# Reshaping a minibinder against a Devosia hemerythrin domain protein

The target was a hemerythrin domain-containing protein from an unclassified Devosia.

Target sequence, possibly one domain of the protein: MAKPSPPMGALHAAYQEMLAICDGLEALADALPGRVDAALCHRLIEGLEPSLKTLQTAEAARLFPLLLISDPDAVERRQKAQRADTAAAAEVSDALRALMRGEPRPSADALGYLLRAFFDSMRRHVATESEWLRLLALDPERIAN

Starting minibinder: SKLEKKLEKVKKKFERHLEGYEKFKAEGLVTPGTEERYEDLKEAFEKRIKKLKEQIAEEKKRQ

Predicted starting complex, target first:
Amino acid sequence: MAKPSPPMGALHAAYQEMLAICDGLEALADALPGRVDAALCHRLIEGLEPSLKTLQTAEAARLFPLLLISDPDAVERRQKAQRADTAAAAEVSDALRALMRGEPRPSADALGYLLRAFFDSMRRHVATESEWLRLLALDPERIAN
Amino acid sequence: SKLEKKLEKVKKKFERHLEGYEKFKAEGLVTPGTEERYEDLKEAFEKRIKKLKEQIAEEKKRQ
């Protein structure tokens, strides 16, 4: 009989929150060029940048110490990626605000590209980190098996 | 088949992504960061399509 997995840390919770944001962005992108759910769009505008900050804080607290042991240069690459992600999230948030204000740019096609580029990138980001953490599962108190 | 329908959906999403990027570029919105993200996502779509085609070919060998 298997014992229940240990509780997930703040990093796992941040992954799940970001994946939920990505699901919302995908629903928005799939609705284009039609009318989008205004309540969803407002939620995404308010939630995207704080959720990313929560994820990046959890990465710095939980992931980066492990990376420093195995590959210190990887921490620098991750920090650069974090800054790029922050800029991308701001672009998405600005585009969603423009949509809600009825602005002509970005067009529905351009907005769809922006949304898909962001959520697919973030999903791959979460999957890559999750896989790396699984490979480090030689330390069970830190990682669910 | 189910896999063939999934492949068609992914191909349509890929085509829409490529078309959307051309509009994004035409609207003057591209930055070095968005160009890199475009290339990464393009590669991800190509990889996913290749994998689905391999799975379909494997499924047909069993039939």
């Amino acid at each position: 009989m298997a014992k229940p997995s240990p509780p997930m840390g703040a990093l796992h919770a941040a992954y799940q929150e970001m994946l939920a944001i990505c699901d919302g962005l995908e629903a928005l992108a799939d609705a284009l060029p039609g009318r989008v759910d205004a309540a969803l769009c407002h939620r995404l505008i308010e939630g995207l940048e704080p959720s990313l900050k929560t994820l990046q804080t959890a990465e710095a607290a939980r992931l980066f110490p492990l990376l420093l042991i195995s590959d210190p240069d990887a921490v620098e690459r991750r920090q650069k990626a974090q800054r790029a992600d922050t800029a991308a999230a701001a672009e998405v948030s600005d585009a969603l605000r423009a949509l809600m204000r009825g602005e002509p740019r970005p067009s529905a096609d351009a907005l769809g590209y922006l949304l898909r580029a962001f959520f697919d990138s973030m999903r791959r980001h979460v999957a890559t980190e999750s896989e790396w953490l699984r490979l480090l599962a030689l330390d069970p108190e830190r990682i669910a098996n | 088949s189910k896999l063939e329908k999934k492949l068609e959906k992914v191909k349509k999403k890929f085509e829409r992504h490529l078309e959307g990027y051309e509009k994004f570029k035409a609207e003057g919105l591209v930055t070095p960061g968005t160009e890199e993200r475009y290339e990464d996502l393009k590669e991800a779509f190509e990889k996913r399509i290749k994998k689905l085609k391999e799975q379909i070919a494997e499924e047909k060998k069993r039939q």

The structures and binding effects described here are a prediction model's presumably sensible estimates, and none was measured.

## Binder positions 41, 21 and 17

The first variant, L41V in the binder's second helix, was predicted to be damaging relative to the starting design. Neither sequence could be placed reliably on the target, so no contacts explained the difference, and Leu41 stayed.

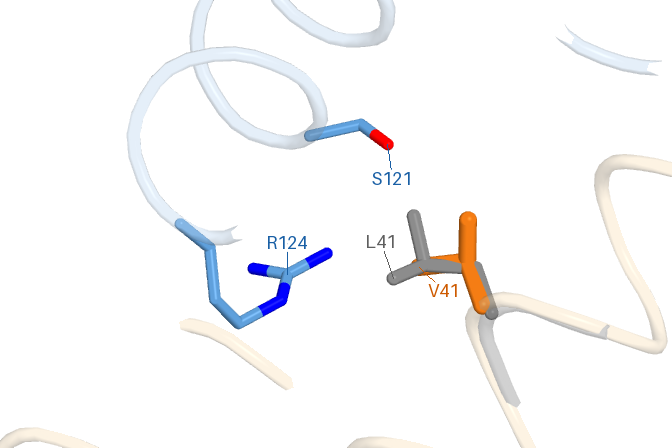
L41V near target Ser121 and Arg124, with the old binder laid onto the new pose, the old side chain in gray, the new one in orange and target residues in blue. Throughout, dashed lines are the polar contacts of just the one model drawn; the text counts only contacts that most of the models share.

Y21F, in the first helix, was predicted to stabilize the complex. The binder now took up a well-defined position, with its Phe21 resting against target Tyr113. Removing the hydroxyl keeps the aromatic ring but drops a polar group that is costly to bury without a partner, which may have suited this spot. The variant became the best design so far.

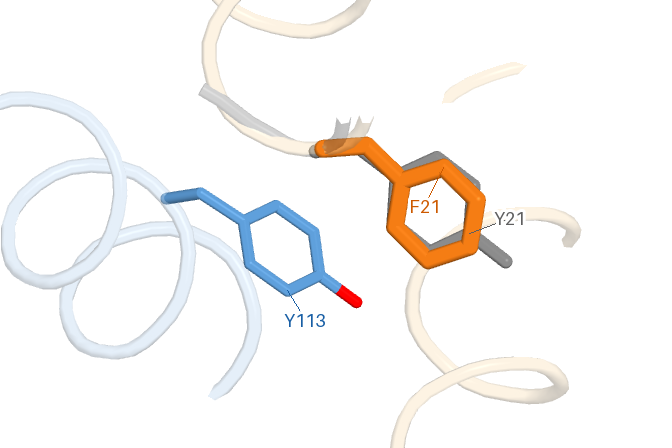
Y21F beside target Tyr113.

Next came H17L, which was predicted to be severely damaging. Binder His17 had also leaned on target Tyr113, and with leucine there the binding position became uncertain. A flat, polar ring apparently offered something that a branched hydrocarbon could not, so His17 was kept.

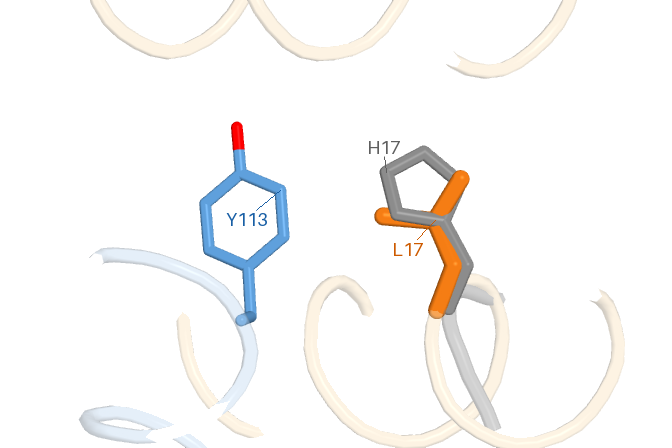
H17L near target Tyr113, with the variant laid onto the earlier design's pose.

## The first helix and the loop after it

L29Y, in the binder's connecting loop, was predicted to be tolerated, with essentially no net change. Leu29 had touched target Pro106, and the larger tyrosine reached target Arg105 as well. Elsewhere, binder Arg16 gained a hydrogen bond to the backbone of target Leu32, and binder Thr31 settled against target Glu91.

However, binder Lys13 moved close to the similarly charged target Arg116, binder Arg37 left target Ala88, and the backbone of binder Tyr38 lost its hydrogen bond to target Tyr113. Gains and losses may have cancelled out, and Leu29 remained.

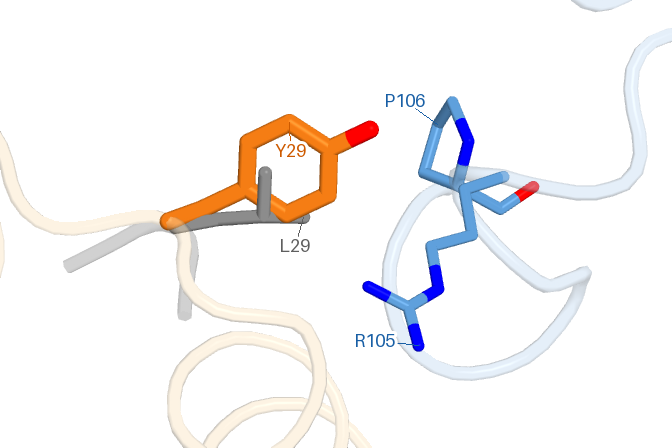
L29Y beside target Arg105 and Pro106.

The replacement G20M was predicted to destabilize the complex greatly. Binder Gly20 had just grazed target Asp109, Ala110 and Tyr113, while the methionine variant had no dependable placement. Glycine's lack of a side chain probably let the helices approach closely, leaving no room for methionine. Gly20 stayed.

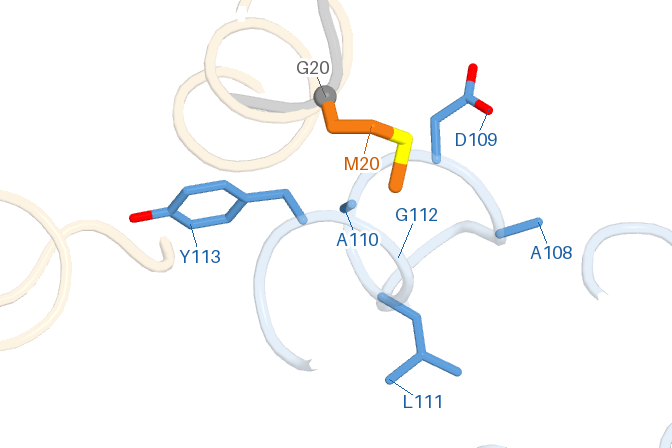
G20M near target Asp109, Ala110 and Tyr113, with the variant laid onto the earlier design's pose.

For E27K, the prediction was heavy damage. Binder Glu27 had nestled against target Ser107, hydrogen bonding to both its side chain and its backbone, while Glu27's own backbone bonded to target Arg105. Lysine's side chain cannot accept hydrogen bonds as a carboxylate does, which may be why the variant lost its clear position on the target. It was set aside.

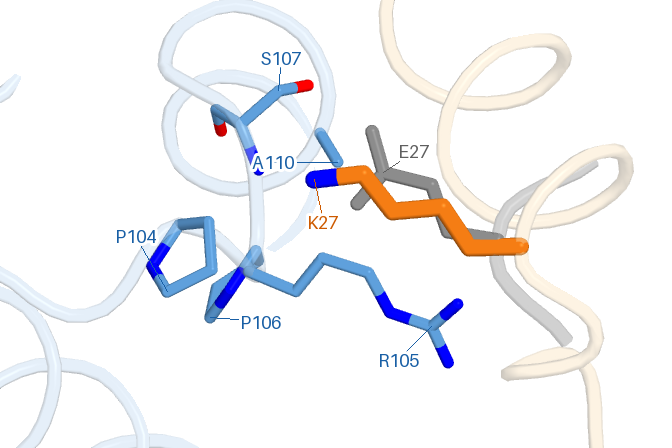
E27K near target Arg105, Pro106 and Ser107, with the variant laid onto the earlier design's pose.

## The middle of the second helix

L41Y was predicted to be damaging. In the best design so far, binder Leu41 lay against target Asp120, but with tyrosine the arrangement of the two proteins was unclear. The long, rigid side chain may have been too bulky between the helices, and it was not adopted.

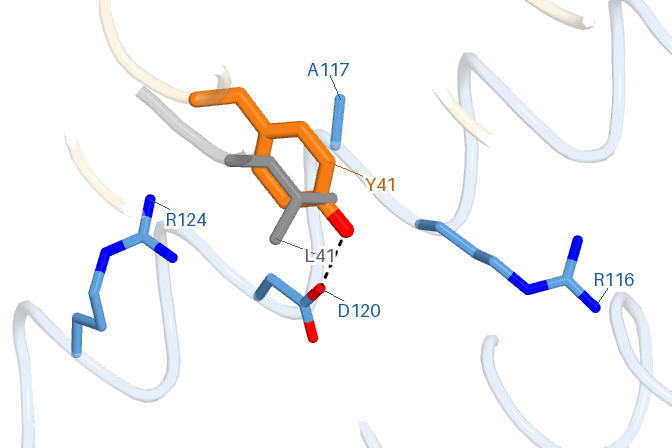
L41Y near target Arg116, Ala117, Asp120 and Arg124.

With Y38F, the complex was predicted to be destabilized. Binder Tyr38 had pressed against target Tyr113 and hydrogen bonded to it through the backbone, whereas the variant could not be positioned with confidence. Phenylalanine retains both ring and backbone, so these contacts did not explain why the hydroxyl mattered. Tyr38 was retained.

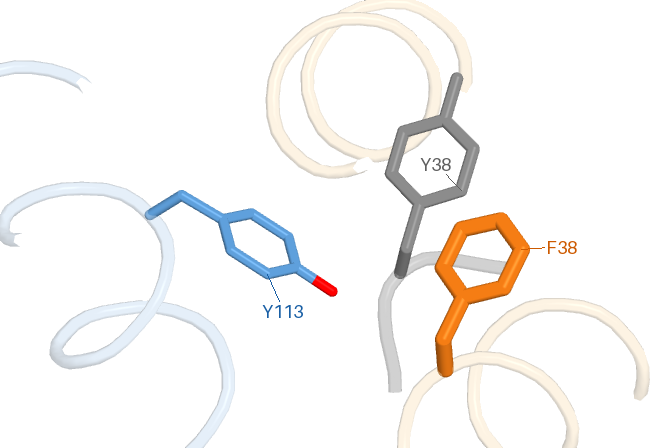
Y38F near target Tyr113.

The L41H variant was predicted to be tolerated, faring about as well as the best design so far. Binder His41 kept leucine's contact with target Asp120, added one with Ala117 and hydrogen bonded to Arg124. Meanwhile, the backbones of binder Thr34 and Tyr38 lost their hydrogen bonds to target Tyr113. The smaller ring seemed to fit where tyrosine had not, but with no net benefit, Leu41 stayed.

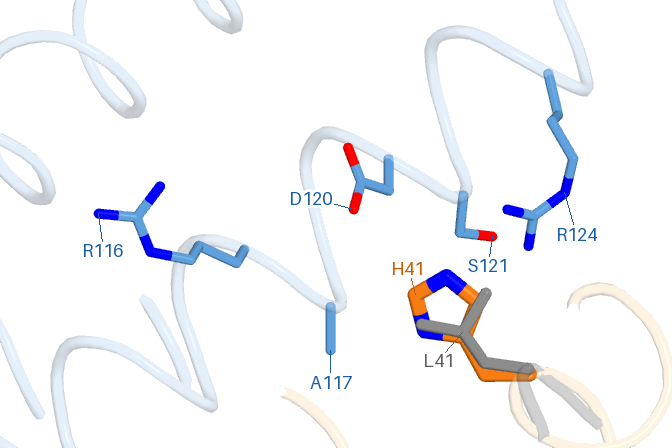
L41H near target Ala117, Asp120 and Arg124, with the old binder laid onto the new pose.

One position earlier, D40L was predicted to be damaging. Binder Asp40 had only brushed target Arg124, yet the leucine variant had no trustworthy placement. An acid can attract arginine without a close salt bridge, so losing the charge may have cost more than the light contact suggested. Asp40 was kept.

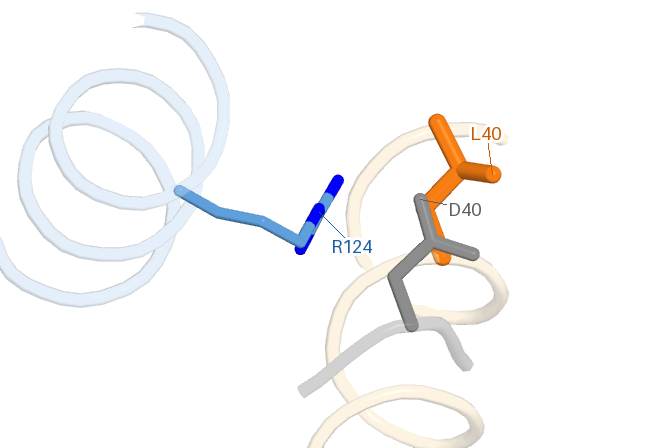
D40L near target Arg124.

## Along the face of the first helix

H17G was predicted to destabilize the complex severely. It removed the binder ring that had rested on target Tyr113, and the binding position became doubtful. Glycine also tends to loosen a helix, but given the earlier leucine result, the missing histidine ring seemed the likelier shared cause. His17 remained.

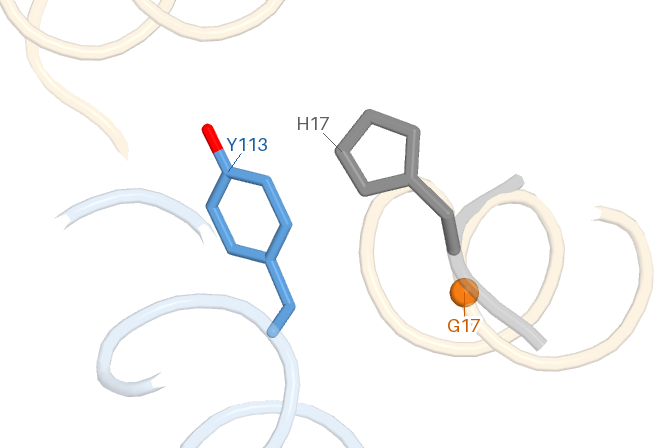
H17G near target Tyr113, with the variant laid onto the earlier design's pose.

F24K was predicted to be highly damaging. Binder Phe24 had covered target Ala110, Tyr113 and Leu114, a largely hydrophobic patch, and no convincing complex emerged with lysine. The replacement probably gave up broad nonpolar contact while bringing a charge to a surface that could not compensate for it. Phe24 stayed.

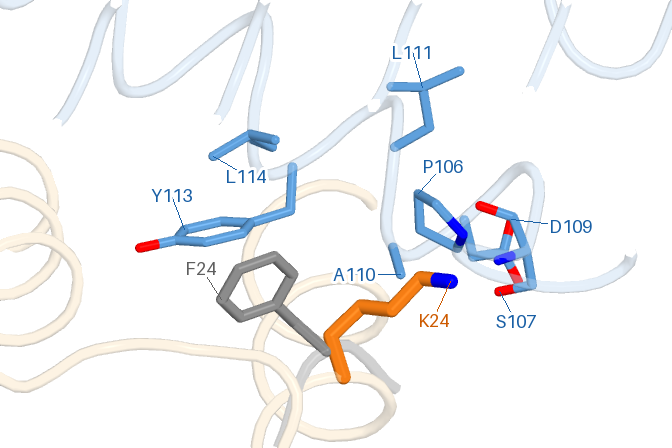
F24K near target Ala110, Tyr113 and Leu114, with the variant laid onto the earlier design's pose.

The prediction for E27D was a large loss of stability. The binder's placement became unreliable even though its charge was unchanged. Aspartate is one carbon shorter than glutamate and may have been unable to reach the side chain and backbone of target Ser107 in the same way. The variant was dropped.

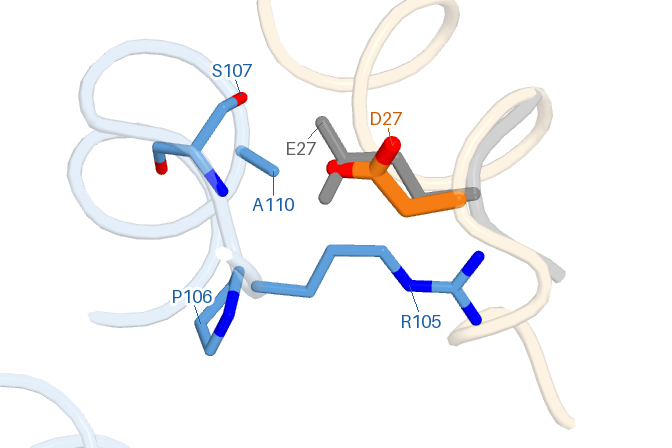
E27D near target Arg105 and Ser107, with the variant laid onto the earlier design's pose.

E27Q was predicted to be very damaging too. Glutamine matches glutamate's length but carries a neutral amide, and the hydrogen bonds to target Ser107 and Arg105 gave way to an uncertain binding position. Taken together, the lysine, aspartate and glutamine variants suggested that this site needed both the reach and the negative charge of binder Glu27, which was retained.

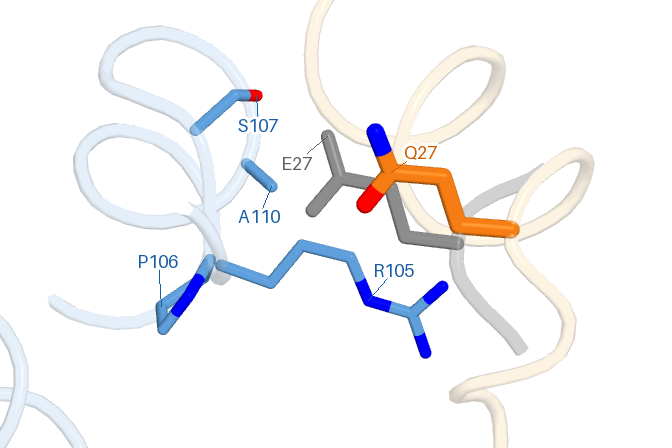
E27Q near target Arg105 and Ser107, with the variant laid onto the earlier design's pose.

K23E was predicted to weaken the complex sharply. Binder Lys23 had lain along target Asp109 and formed a salt bridge with it, while the glutamate variant found no settled position. Reversing the charge likely turned attraction into repulsion, so Lys23 was kept.

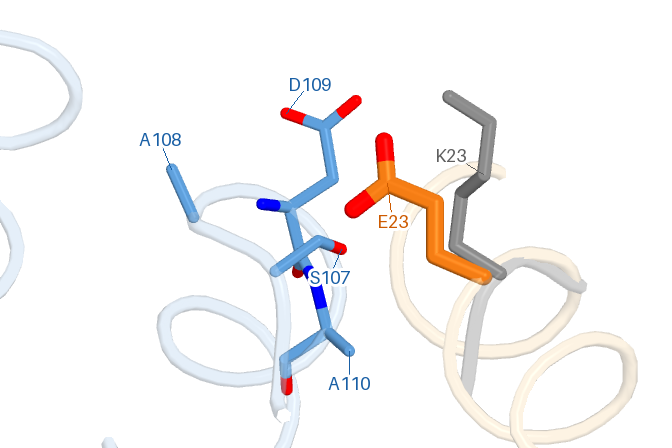
K23E near target Asp109, with the variant laid onto the earlier design's pose.

## Binder positions 41 and 17 alongside Phe21

L41V, now made in the design carrying Phe21, was predicted to be strongly advantageous. Where binder Leu41 had leaned on target Asp120, valine lightly touched Ala117, Asp120, Ser121 and Arg124, and binder Ala44 came to rest against target Arg124. The binder also lost the hydrogen bond from its Thr31 to target Glu91, the one from its Thr34 backbone to target Tyr113, and the contact of its Arg37 with target Ala88.

In this setting, a compact side chain may have let the second helix sit more comfortably, consistent with histidine bringing no gain and tyrosine a loss. The same replacement had been predicted to damage the starting design, so its benefit appeared to depend on Phe21. Y21F/L41V became the best design so far.

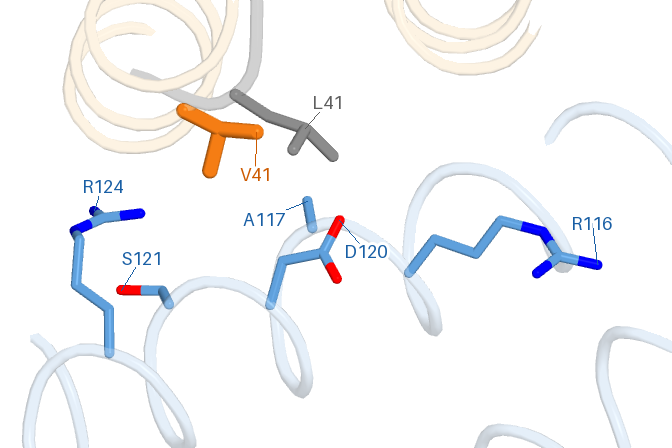
L41V near target Ala117, Asp120, Ser121 and Arg124.

H17L, repeated on this new background, was predicted to destabilize the complex greatly. Binder His17 had still been in contact with target Tyr113, and leucine again left the placement unresolved. Val41 evidently did not make up for the missing ring, and His17 stayed.

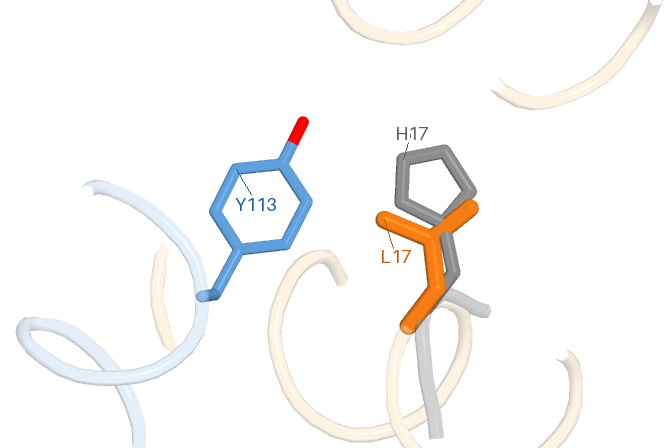
H17L in the Val41 design near target Tyr113, with the variant laid onto the earlier design's pose.

## Opposite target Arg124

R48D, farther along the second helix, was predicted to stabilize the complex substantially. Binder Arg48 had made no consistent contact with the target, whereas Asp48 formed a salt bridge with target Arg124. Binder Phe45 also gained a contact with target Asp120. An acid facing the arginine probably helped draw in this part of the helix, and Y21F/L41V/R48D became the best design so far.

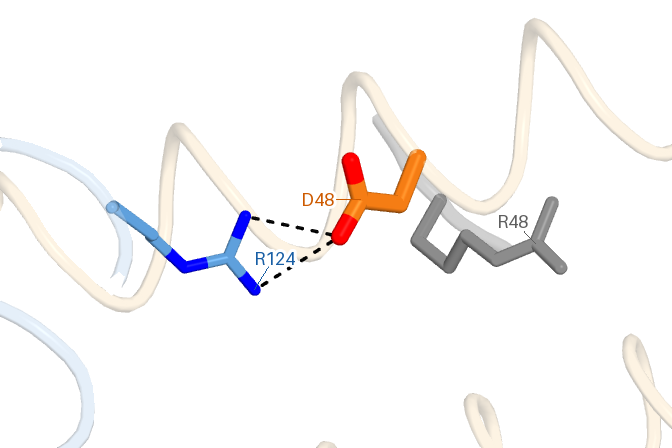
R48D beside target Arg124.

D48G was predicted to be damaging. Glycine made no lasting contact with the target, the salt bridge to Arg124 disappeared, and binder Phe45 left target Asp120. This suggested that aspartate contributed something of its own beyond removing a positive charge, although glycine may also have loosened the helix. Asp48 was kept.

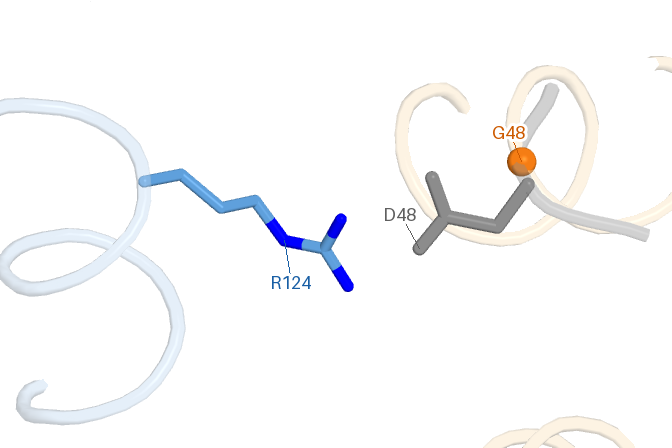
D48G near target Arg124.

## What this target wants from a binder

The best design overall was Y21F/L41V/R48D. It was predicted to be far more favorable than the starting design, and its interface was modelled with confidence.

Final sequence: SKLEKKLEKVKKKFERHLEGFEKFKAEGLVTPGTEERYEDVKEAFEKDIKKLKEQIAEEKKRQ

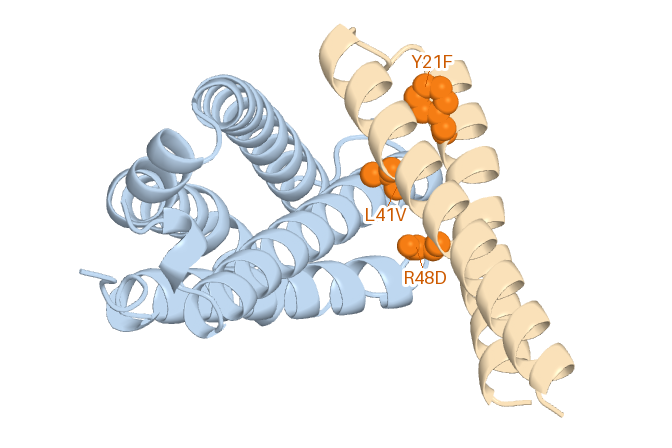
The whole final complex, with the target in pale blue, the binder in pale orange and the side chains changed by Y21F/L41V/R48D as orange spheres.

The predictions favored rings gathered around target Tyr113: binder His17, Phe21, Phe24 and Tyr38, with Phe24 also covering target Ala110 and Leu114. The exact ring mattered, since phenylalanine was preferred at binder position 21 and tyrosine at 38.

Around that core, they favored well-matched polar groups. Binder Lys23 paired with target Asp109, binder Glu27 hydrogen bonded to target Ser107 and Arg105, and binder Asp48 paired with target Arg124. Binder Arg37 formed a salt bridge with target Asp85 and a hydrogen bond with Ser121, though it was never replaced to test its importance.

They also favored small side chains where the helices came close: binder Gly20 and, with Phe21 present, Val41, which finally rested on target Ser121. The changes to avoid, by these predictions, were added bulk at binder positions 20 and 41, loss of the ring at 17 or 24, charge reversal at 23, a shorter, neutral or positive side chain at 27, and removal of the acid at 40 or 48.